Q: The target is a DUF3874 domain-containing protein from Phocaeicola vulgatus: MRNDAFLRRPIEESLFYSCFSLPRDGEKFQRWTIGQIYEVMKKASPETMRDVKMRTFGKHLALMGVKKLHTRYGDQYLLNRL

The starting nanobody is: QVQLQESGGGLVQPGGSLRLSCAASGLTSRVIIMSWYRQAPGKERELVATTFVRPDTTQYADSVKGRFTISRDNAKNTVSLQMNSLKPEDTAVYYCNLVSISGDDFENYWGQGTQVTVSS

In silico complex, binder last:
Amino acid sequence: MRNDAFLRRPIEESLFYSCFSLPRDGEKFQRWTIGQIYEVMKKASPETMRDVKMRTFGKHLALMGVKKLHTRYGDQYLLNRL
Amino acid sequence: QVQLQESGGGLVQPGGSLRLSCAASGLTSRVIIMSWYRQAPGKERELVATTFVRPDTTQYADSVKGRFTISRDNAKNTVSLQMNSLKPEDTAVYYCNLVSISGDDFENYWGQGTQVTVSS
């Protein structure tokens, strides 16, 4: 049986989109590491991020379809800071 | 100086309703998230309801879903919580929380809390 909490979209997903937007076709973009994204979100809402782990949220970003580049310095997500 | 003014708490019988309101004054930055938390004696503070300006979405704790409705007025930096079908387990101090942004800086504001007591 699926967990109903999974179907309700985690609150940190909404927080992510309060802090960042995904680039549209032709729009300029910035490159963000998971650590940089996590830091911004913790500053925005420490309460929301209290039980959110950086590695787990990084896997969630991939599942959300946020595009990334694999670089020699690690993965970088293609985003714009709002 | 920023001040959050909460109102609407009180004593109500089970099955009753209350409407909480929270208004920010002195705020010069842009509010991006408005939330209600609650804390019962001896328990940790928990999220009740939250509304995001972007993405324009609202989320509720499972224990209040279907009974509580959060609403906001962006122009007045005001958030409200309509609480219907109240139960004794809803007894707590309710706090409003506003998150605002100025440039890249986030600010978190908390009200002082309003008591809600549900008792026969």
């Amino acid at each position: 049986m699926r967990n109903d909490a999974f179907l309700r979209r985690p609150i940190e997903e909404s927080l992510f989109y309060s802090c960042f937007s995904l680039p549209r076709d032709g729009e300029k973009f910035q490159r963000w590491t998971i650590g940089q994204i996590y830091e911004v979100m913790k500053k925005a809402s420490p309460e929301t991020m209290r039980d959110v782990k950086m590695r787990t949220f990084g896997k969630h970003l991939a599942l959300m379809g946020v595009k990334k580049l694999h670089t020699r310095y690690g993965d970088q997500y293609l985003l714009n800071r709002l | 100086q920023v001040q959050l003014q909460e109102s609407g708490g009180g004593l109500v019988q089970p099955g009753g309703s209350l409407r909480l309101s929270c208004a920010a004054s002195g705020l010069t930055s842009r509010v991006i998230i408005m939330s209600w938390y609650r804390q019962a004696p001896g328990k940790e503070r928990e999220l009740v309801a939250t509304t995001f300006v972007r993405p324009d979405t609202t989320q509720y704790a499972d224990s209040v879903k279907g009974r509580f409705t959060i609403s906001r007025d962006n122009a007045k930096n005001t958030v409200s919580l309509q609480m219907n079908s109240l139960k004794p387990e809803d007894t707590a101090v309710y706090y409003c929380n506003l998150v605002s942004i100025s440039g890249d800086d986030f600010e978190n504001y908390w009200g002082q809390g309003t008591q809600v007591t549900v008792s026969s």

Where do they meet?

A: The site is mostly helical, spanning target I11 to C19 and V40 to T48, with loop residues including R8, R81 and L82. The binder reaches it through CDR2, CDR3 and part of its framework. Numbering is sequential along each chain, not an antibody scheme. Every structure and effect here is computed, and none is confirmed by experiment.

Q: The starting nanobody is the current lead. What do binder substitutions P55V and Q59V, in CDR2, do to affinity?

A: They lower predicted affinity, so the lead stays. V55 keeps proline's contact with target Y17 but not S14. V59 still meets target I11 but cannot make glutamine's hydrogen bond to S14. A looser hold on that serine may be the cost.

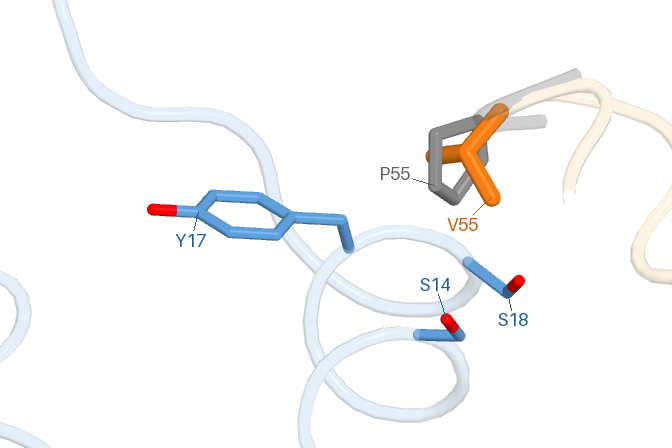
P55V beside target S14, Y17 and S18, with the old side chain gray, the new one orange and target residues blue. Here and below, any dashes link polar atoms that lie close in one sampled model; a bond that most other predictions lack is treated as absent in the text.

Q: Does P55V with CDR3's V99L and D104G retain, exceed or fall short of the lead's binding?

A: It falls short in the prediction. L99 rests more fully against target A44, but G104 keeps only a backbone hydrogen bond to target R81, losing aspartate's salt bridge and packing. Binder R45 also loses its salt bridge to target E47.

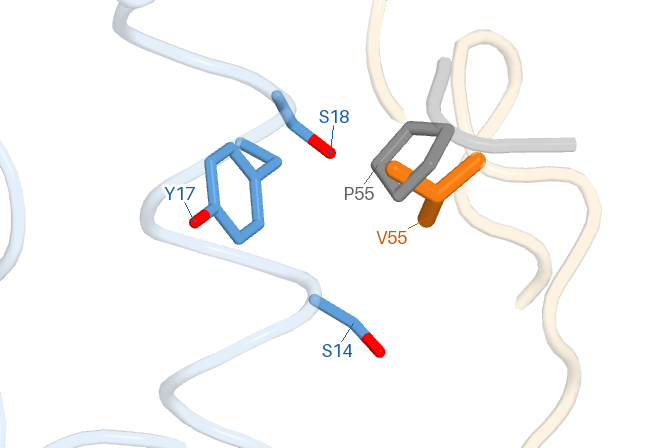
P55V near target S14, Y17 and S18.

Q: Does binding get worse or better with R54S, P55G and Q59E?

A: Much worse, most likely, and no reliable pose emerges. In the lead, binder R54 hydrogen-bonds to target Y17 and S18 and leans on L82. Serine lacks that reach, and glycine may loosen CDR2.

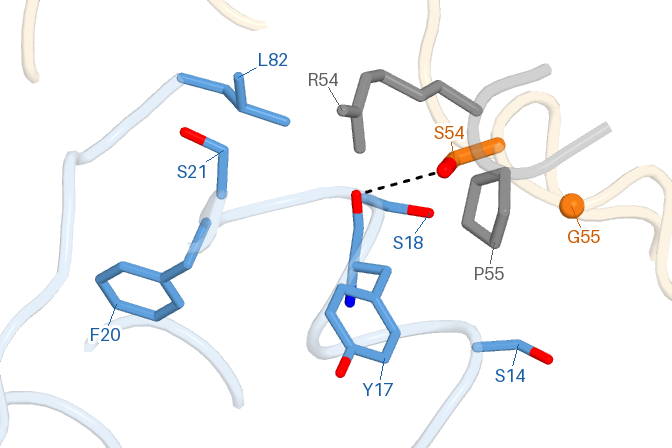
R54S and P55G with target S14, Y17, S18 and L82.

Q: What do P55V, I101R and N108D do to the strength of the complex?

A: They weaken it greatly in the model. In CDR3, R101 reaches target L82 better than isoleucine does, but brings positive charge close to target R81, plausibly repelling it. D108 loses asparagine's hydrogen bond to the target's A44 backbone.

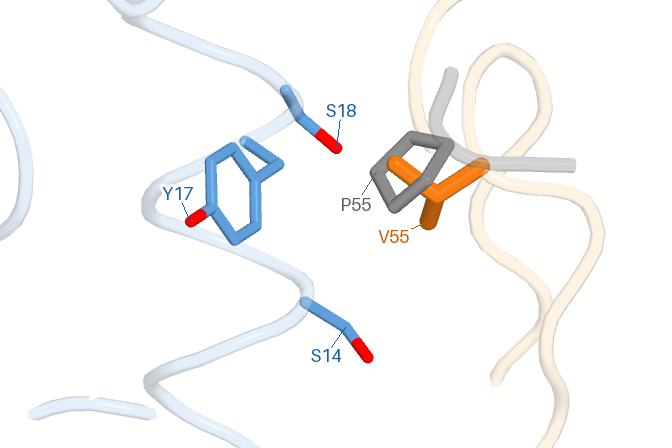
P55V against target S14, Y17 and S18.

Q: Which binds more tightly, the current lead or the I33E, F52W, F106Y variant?

A: The lead, by a wide predicted margin; the variant cannot be placed with confidence. Binder F52 normally lies against target I11, S14 and L15, and F106 against C19, V40, K43 and A44. Larger, more polar rings may fit these largely nonpolar patches poorly, as may CDR1's new charge near target L15.

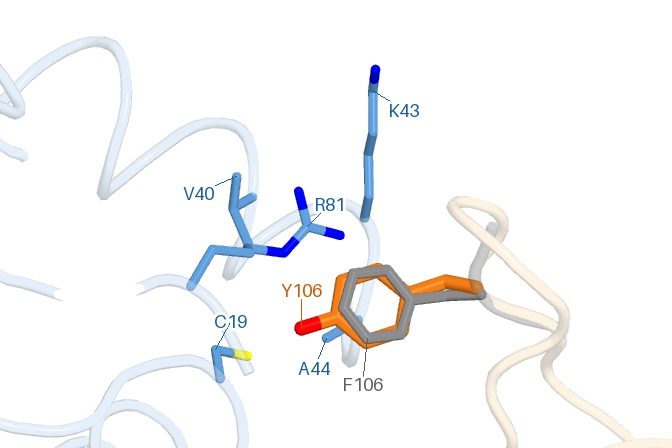
F106Y overlaid on the lead's pose, with target C19, V40, K43 and A44.

Q: What do T50M and Q59V do to affinity?

A: Nothing meaningful is predicted, and the lead stays. Threonine's packing against target I11 becomes methionine's light touch on I11, S45 and T48. V59 gives up the hydrogen bond to target S14, and binder D62 its salt bridge to target R8, without evident cost.

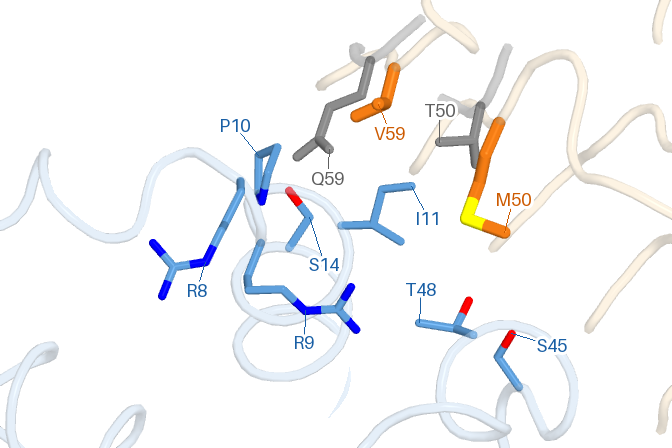
T50M and Q59V near target I11, S14, S45 and T48.

Q: Does T28I, P55V, D56N retain, exceed or fall short of the lead's binding?

A: It exceeds it in the model and becomes the current lead. V55 covers target S14 and Y17 as proline does, while binder positions 28 and 56 make no lasting contact before or after. Binder I101 settles against target L82, but hydrogen bonds to target S18 and A44 disappear. The contacts don't explain the gain.

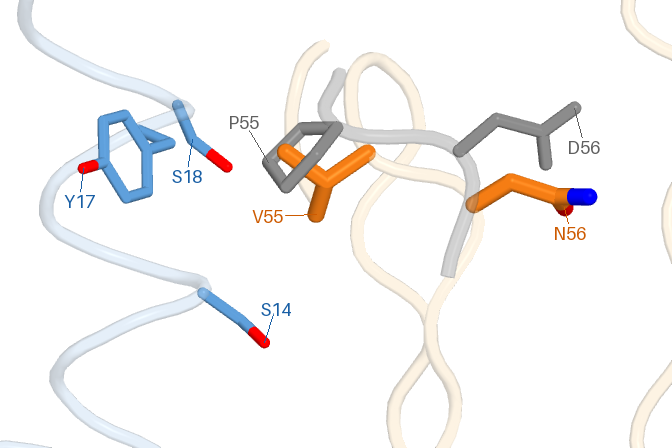
P55V and D56N near target S14, Y17 and S18.

Q: Is binding worse or better with I101L and F106L?

A: Much worse, most likely. L101 only grazes target L82. L106 keeps target K43 and A44 but loses C19 and V40, suggesting that leucine cannot span the patch phenylalanine covers.

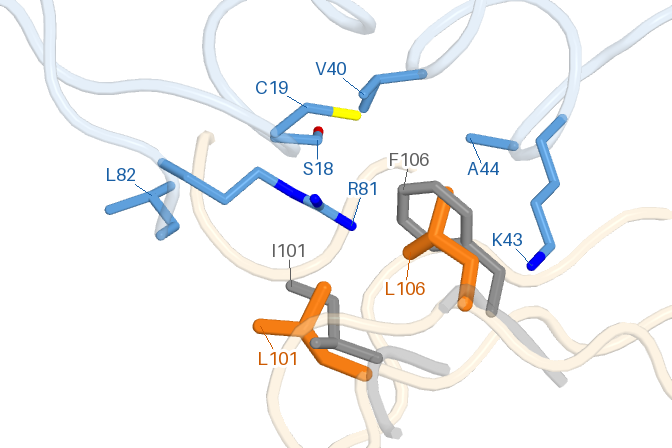
I101L and F106L with target C19, V40, K43, A44 and L82.

Q: What do R54F, T57L and F106W do to the complex?

A: They weaken it sharply in the prediction, leaving its arrangement uncertain. The new CDR2 side chains cannot make R54's hydrogen bond to the target's Y17 backbone or T57's to target S14, and tryptophan may crowd F106's patch.

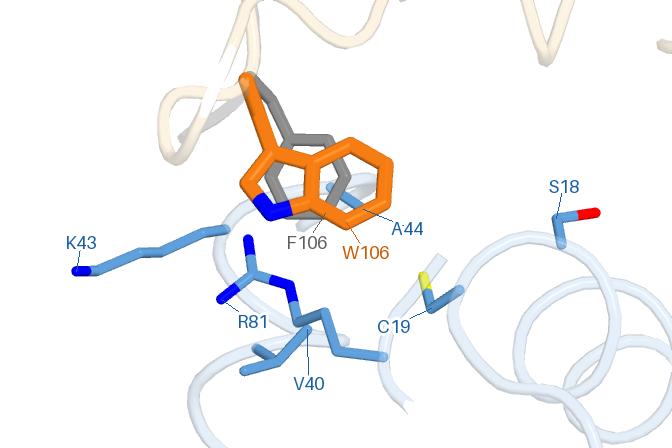
F106W overlaid on the lead's pose, with target C19, V40, K43 and A44.

Q: Which binds more tightly, the lead or I32A, F52Y, F106L?

A: The lead is predicted to, by far, and the variant finds no dependable pose. Alanine shortens the CDR1 side chain resting on target S18, while both phenylalanine contacts are altered, so the blame cannot be divided.

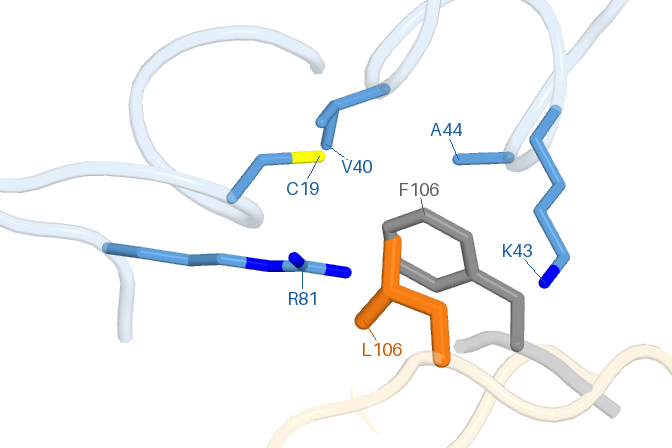
F106L with target C19, V40, K43 and A44.

Q: What do R30K and D104S do to affinity?

A: They lower it in the model. K30 loses arginine's faint contact with target L82. S104 keeps the backbone hydrogen bond to target R81, so the contacts explain little.

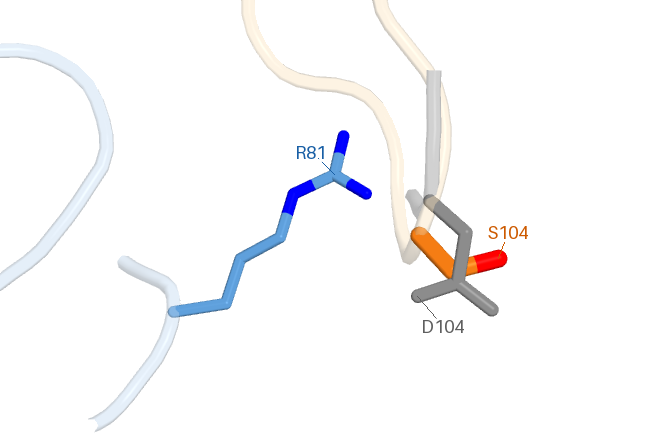
D104S beside target R81.

Q: Does I32T, F52H, V55Y retain, exceed or fall short of the lead's binding?

A: It falls far short in the prediction, with no trustworthy pose. All these nonpolar side chains, lying along target I11 to S18, become more polar. Histidine in particular may be a poor partner for target I11 and L15.

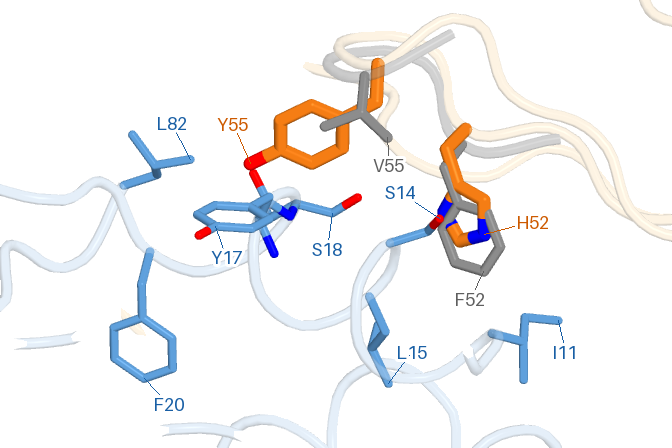
F52H and V55Y overlaid on the lead's pose, with target I11, S14, L15 and Y17.

Q: Is binding worse or better with V55F, I101V and F106V?

A: Much worse, most likely, and the binder's placement is unclear. The valines shrink CDR3's contacts with target L82 and the C19/V40 patch, while F55 adds bulk by target S14 and Y17.

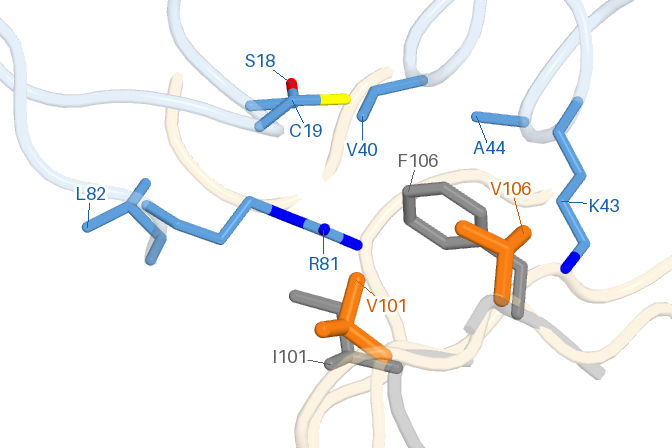
I101V and F106V with target C19, V40, A44 and L82.

Q: What do T50M and Q59V do to the complex on the current lead?

A: They strengthen the modelled complex and are carried forward. T50 only skims target I11 here, whereas M50 lies against target E47, joined by the binder's framework L47. Glutamate's carbon stem can accept such nonpolar neighbours. Binder position 59 meets target I11 either way. The same pair is neutral on the starting nanobody, so background evidently matters.

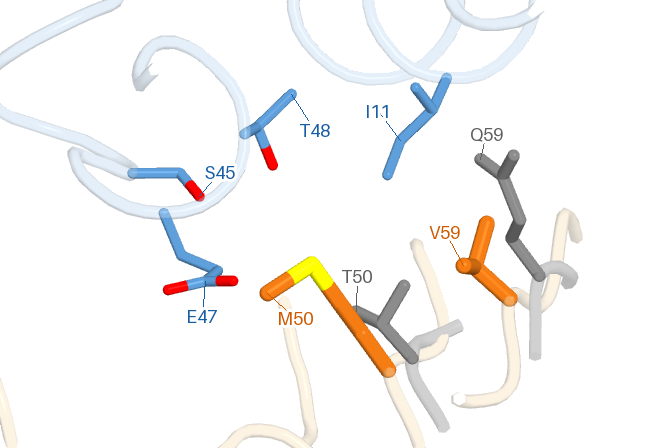
T50M and Q59V with target I11, S45, E47 and T48.

Q: Which binds more tightly, this lead or V59Q, S100A, D104N?

A: The variant is predicted to, and it becomes the current lead. Q59 still meets target I11, binder position 100 stays clear of the target, and N104 keeps the backbone bond to target R81. These contacts don't explain the gain, but valine at 59 is evidently dispensable.

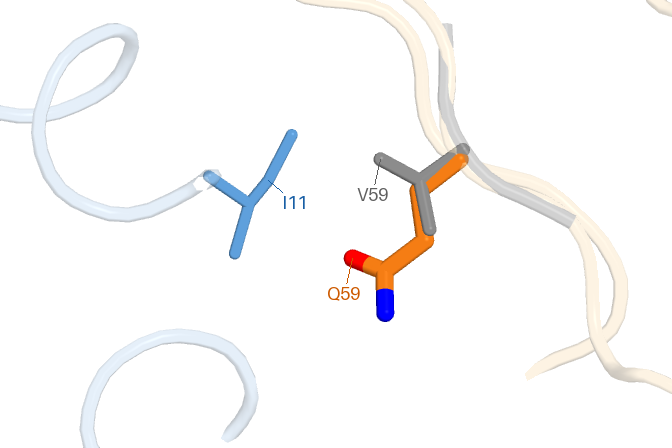
V59Q beside target I11.

Q: What do R54W and N104Q do to affinity?

A: They lower predicted affinity. Q104 preserves the backbone bond to target R81, but W54 loses arginine's hold on target Y17 and L82. A long, flexible hydrogen-bond donor seems to suit this spot better than a rigid ring.

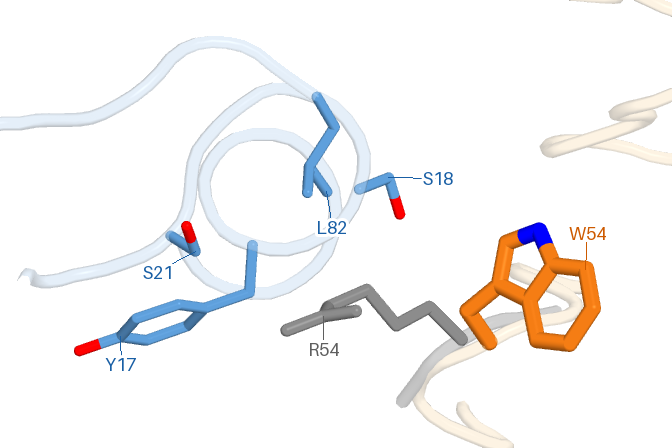
R54W with target Y17, S18 and L82.

Q: Does M50T, I101L, D105V retain, exceed or fall short of the lead's binding?

A: It falls far short in the model. T50 returns to target I11, and binder L47 also leaves target E47, though binder Y37 and R45 engage it instead. L101 scarcely reaches target L82, and V105 forfeits aspartate's salt bridge with target K43. Each loss could contribute.

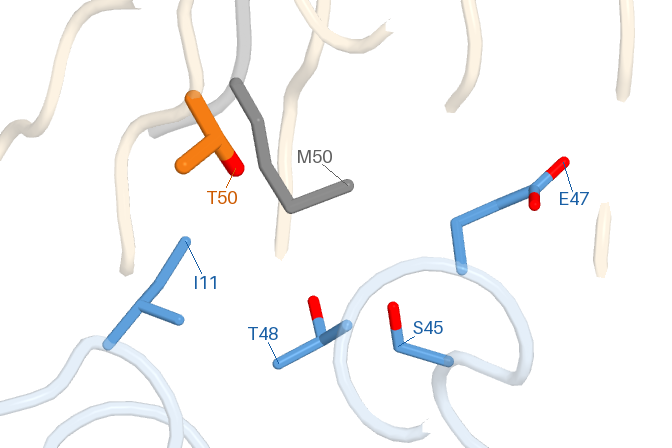
M50T with target I11, S45, E47 and T48.

Q: Is binding worse or better with R30Q, F52W and F106Y?

A: Much worse, most likely. Both new rings keep their target partners, but Q30 loses arginine's hydrogen bond to the target's L82 backbone. Binder R54's bond to target Y17 also goes, and binder L47 and M50 leave target E47. The larger rings may shift the surrounding fit.

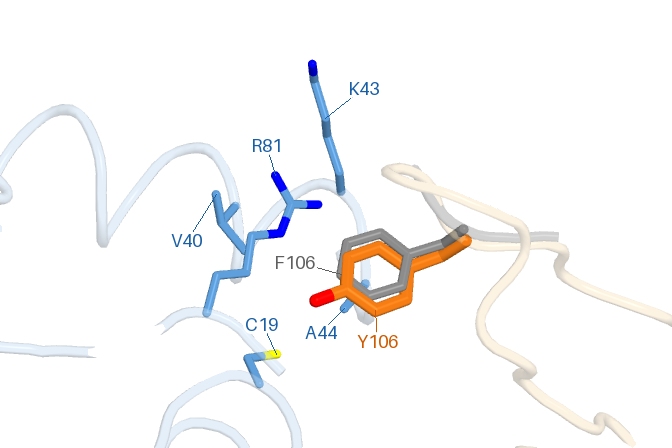
F106Y with target C19, V40, K43 and A44.

Q: Which design comes out best overall?

A: The one carrying T28I, T50M, P55V, D56N, S100A and D104N. It is predicted to bind far better than the start, with a confidently modelled interface.

Its sequence is: QVQLQESGGGLVQPGGSLRLSCAASGLISRVIIMSWYRQAPGKERELVAMTFVRVNTTQYADSVKGRFTISRDNAKNTVSLQMNSLKPEDTAVYYCNLVAISGNDFENYWGQGTQVTVSS

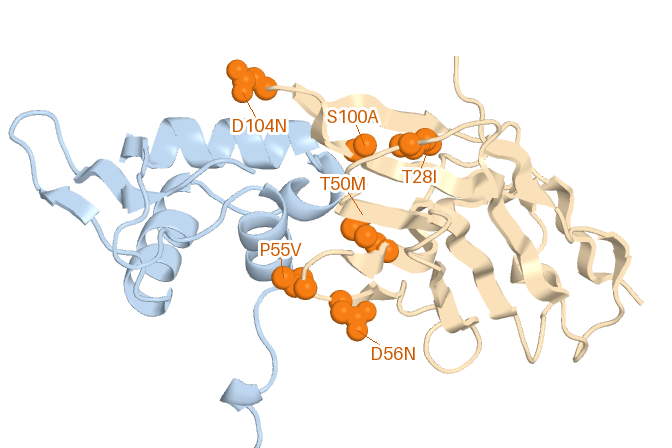
The final complex, with the target pale blue, the binder pale orange and the side chains that differ from the start as orange spheres.

Q: What does this target want from a binder?

A: The predictions favor phenylalanine at binder 52, against target I11, S14 and L15, and at 106, against C19, V40, K43 and A44. Every variant replacing either fares far worse, though no substitution is tested alone.

Around these, they favor nonpolar binder side chains: I32 at target S18, V55 at S14, I101 at L82, and L47 and M50 at E47. Polar support comes from binder R30 and R54 bonding to the target backbone at L82 and Y17, T57 bonding to S14, and D105 pairing with K43. Binder 104 bonds to target R81 through its backbone and needs no negative charge.

They argue against resizing the phenylalanines or making them more polar, replacing binder R54 or I101, and putting positive charge beside target R81.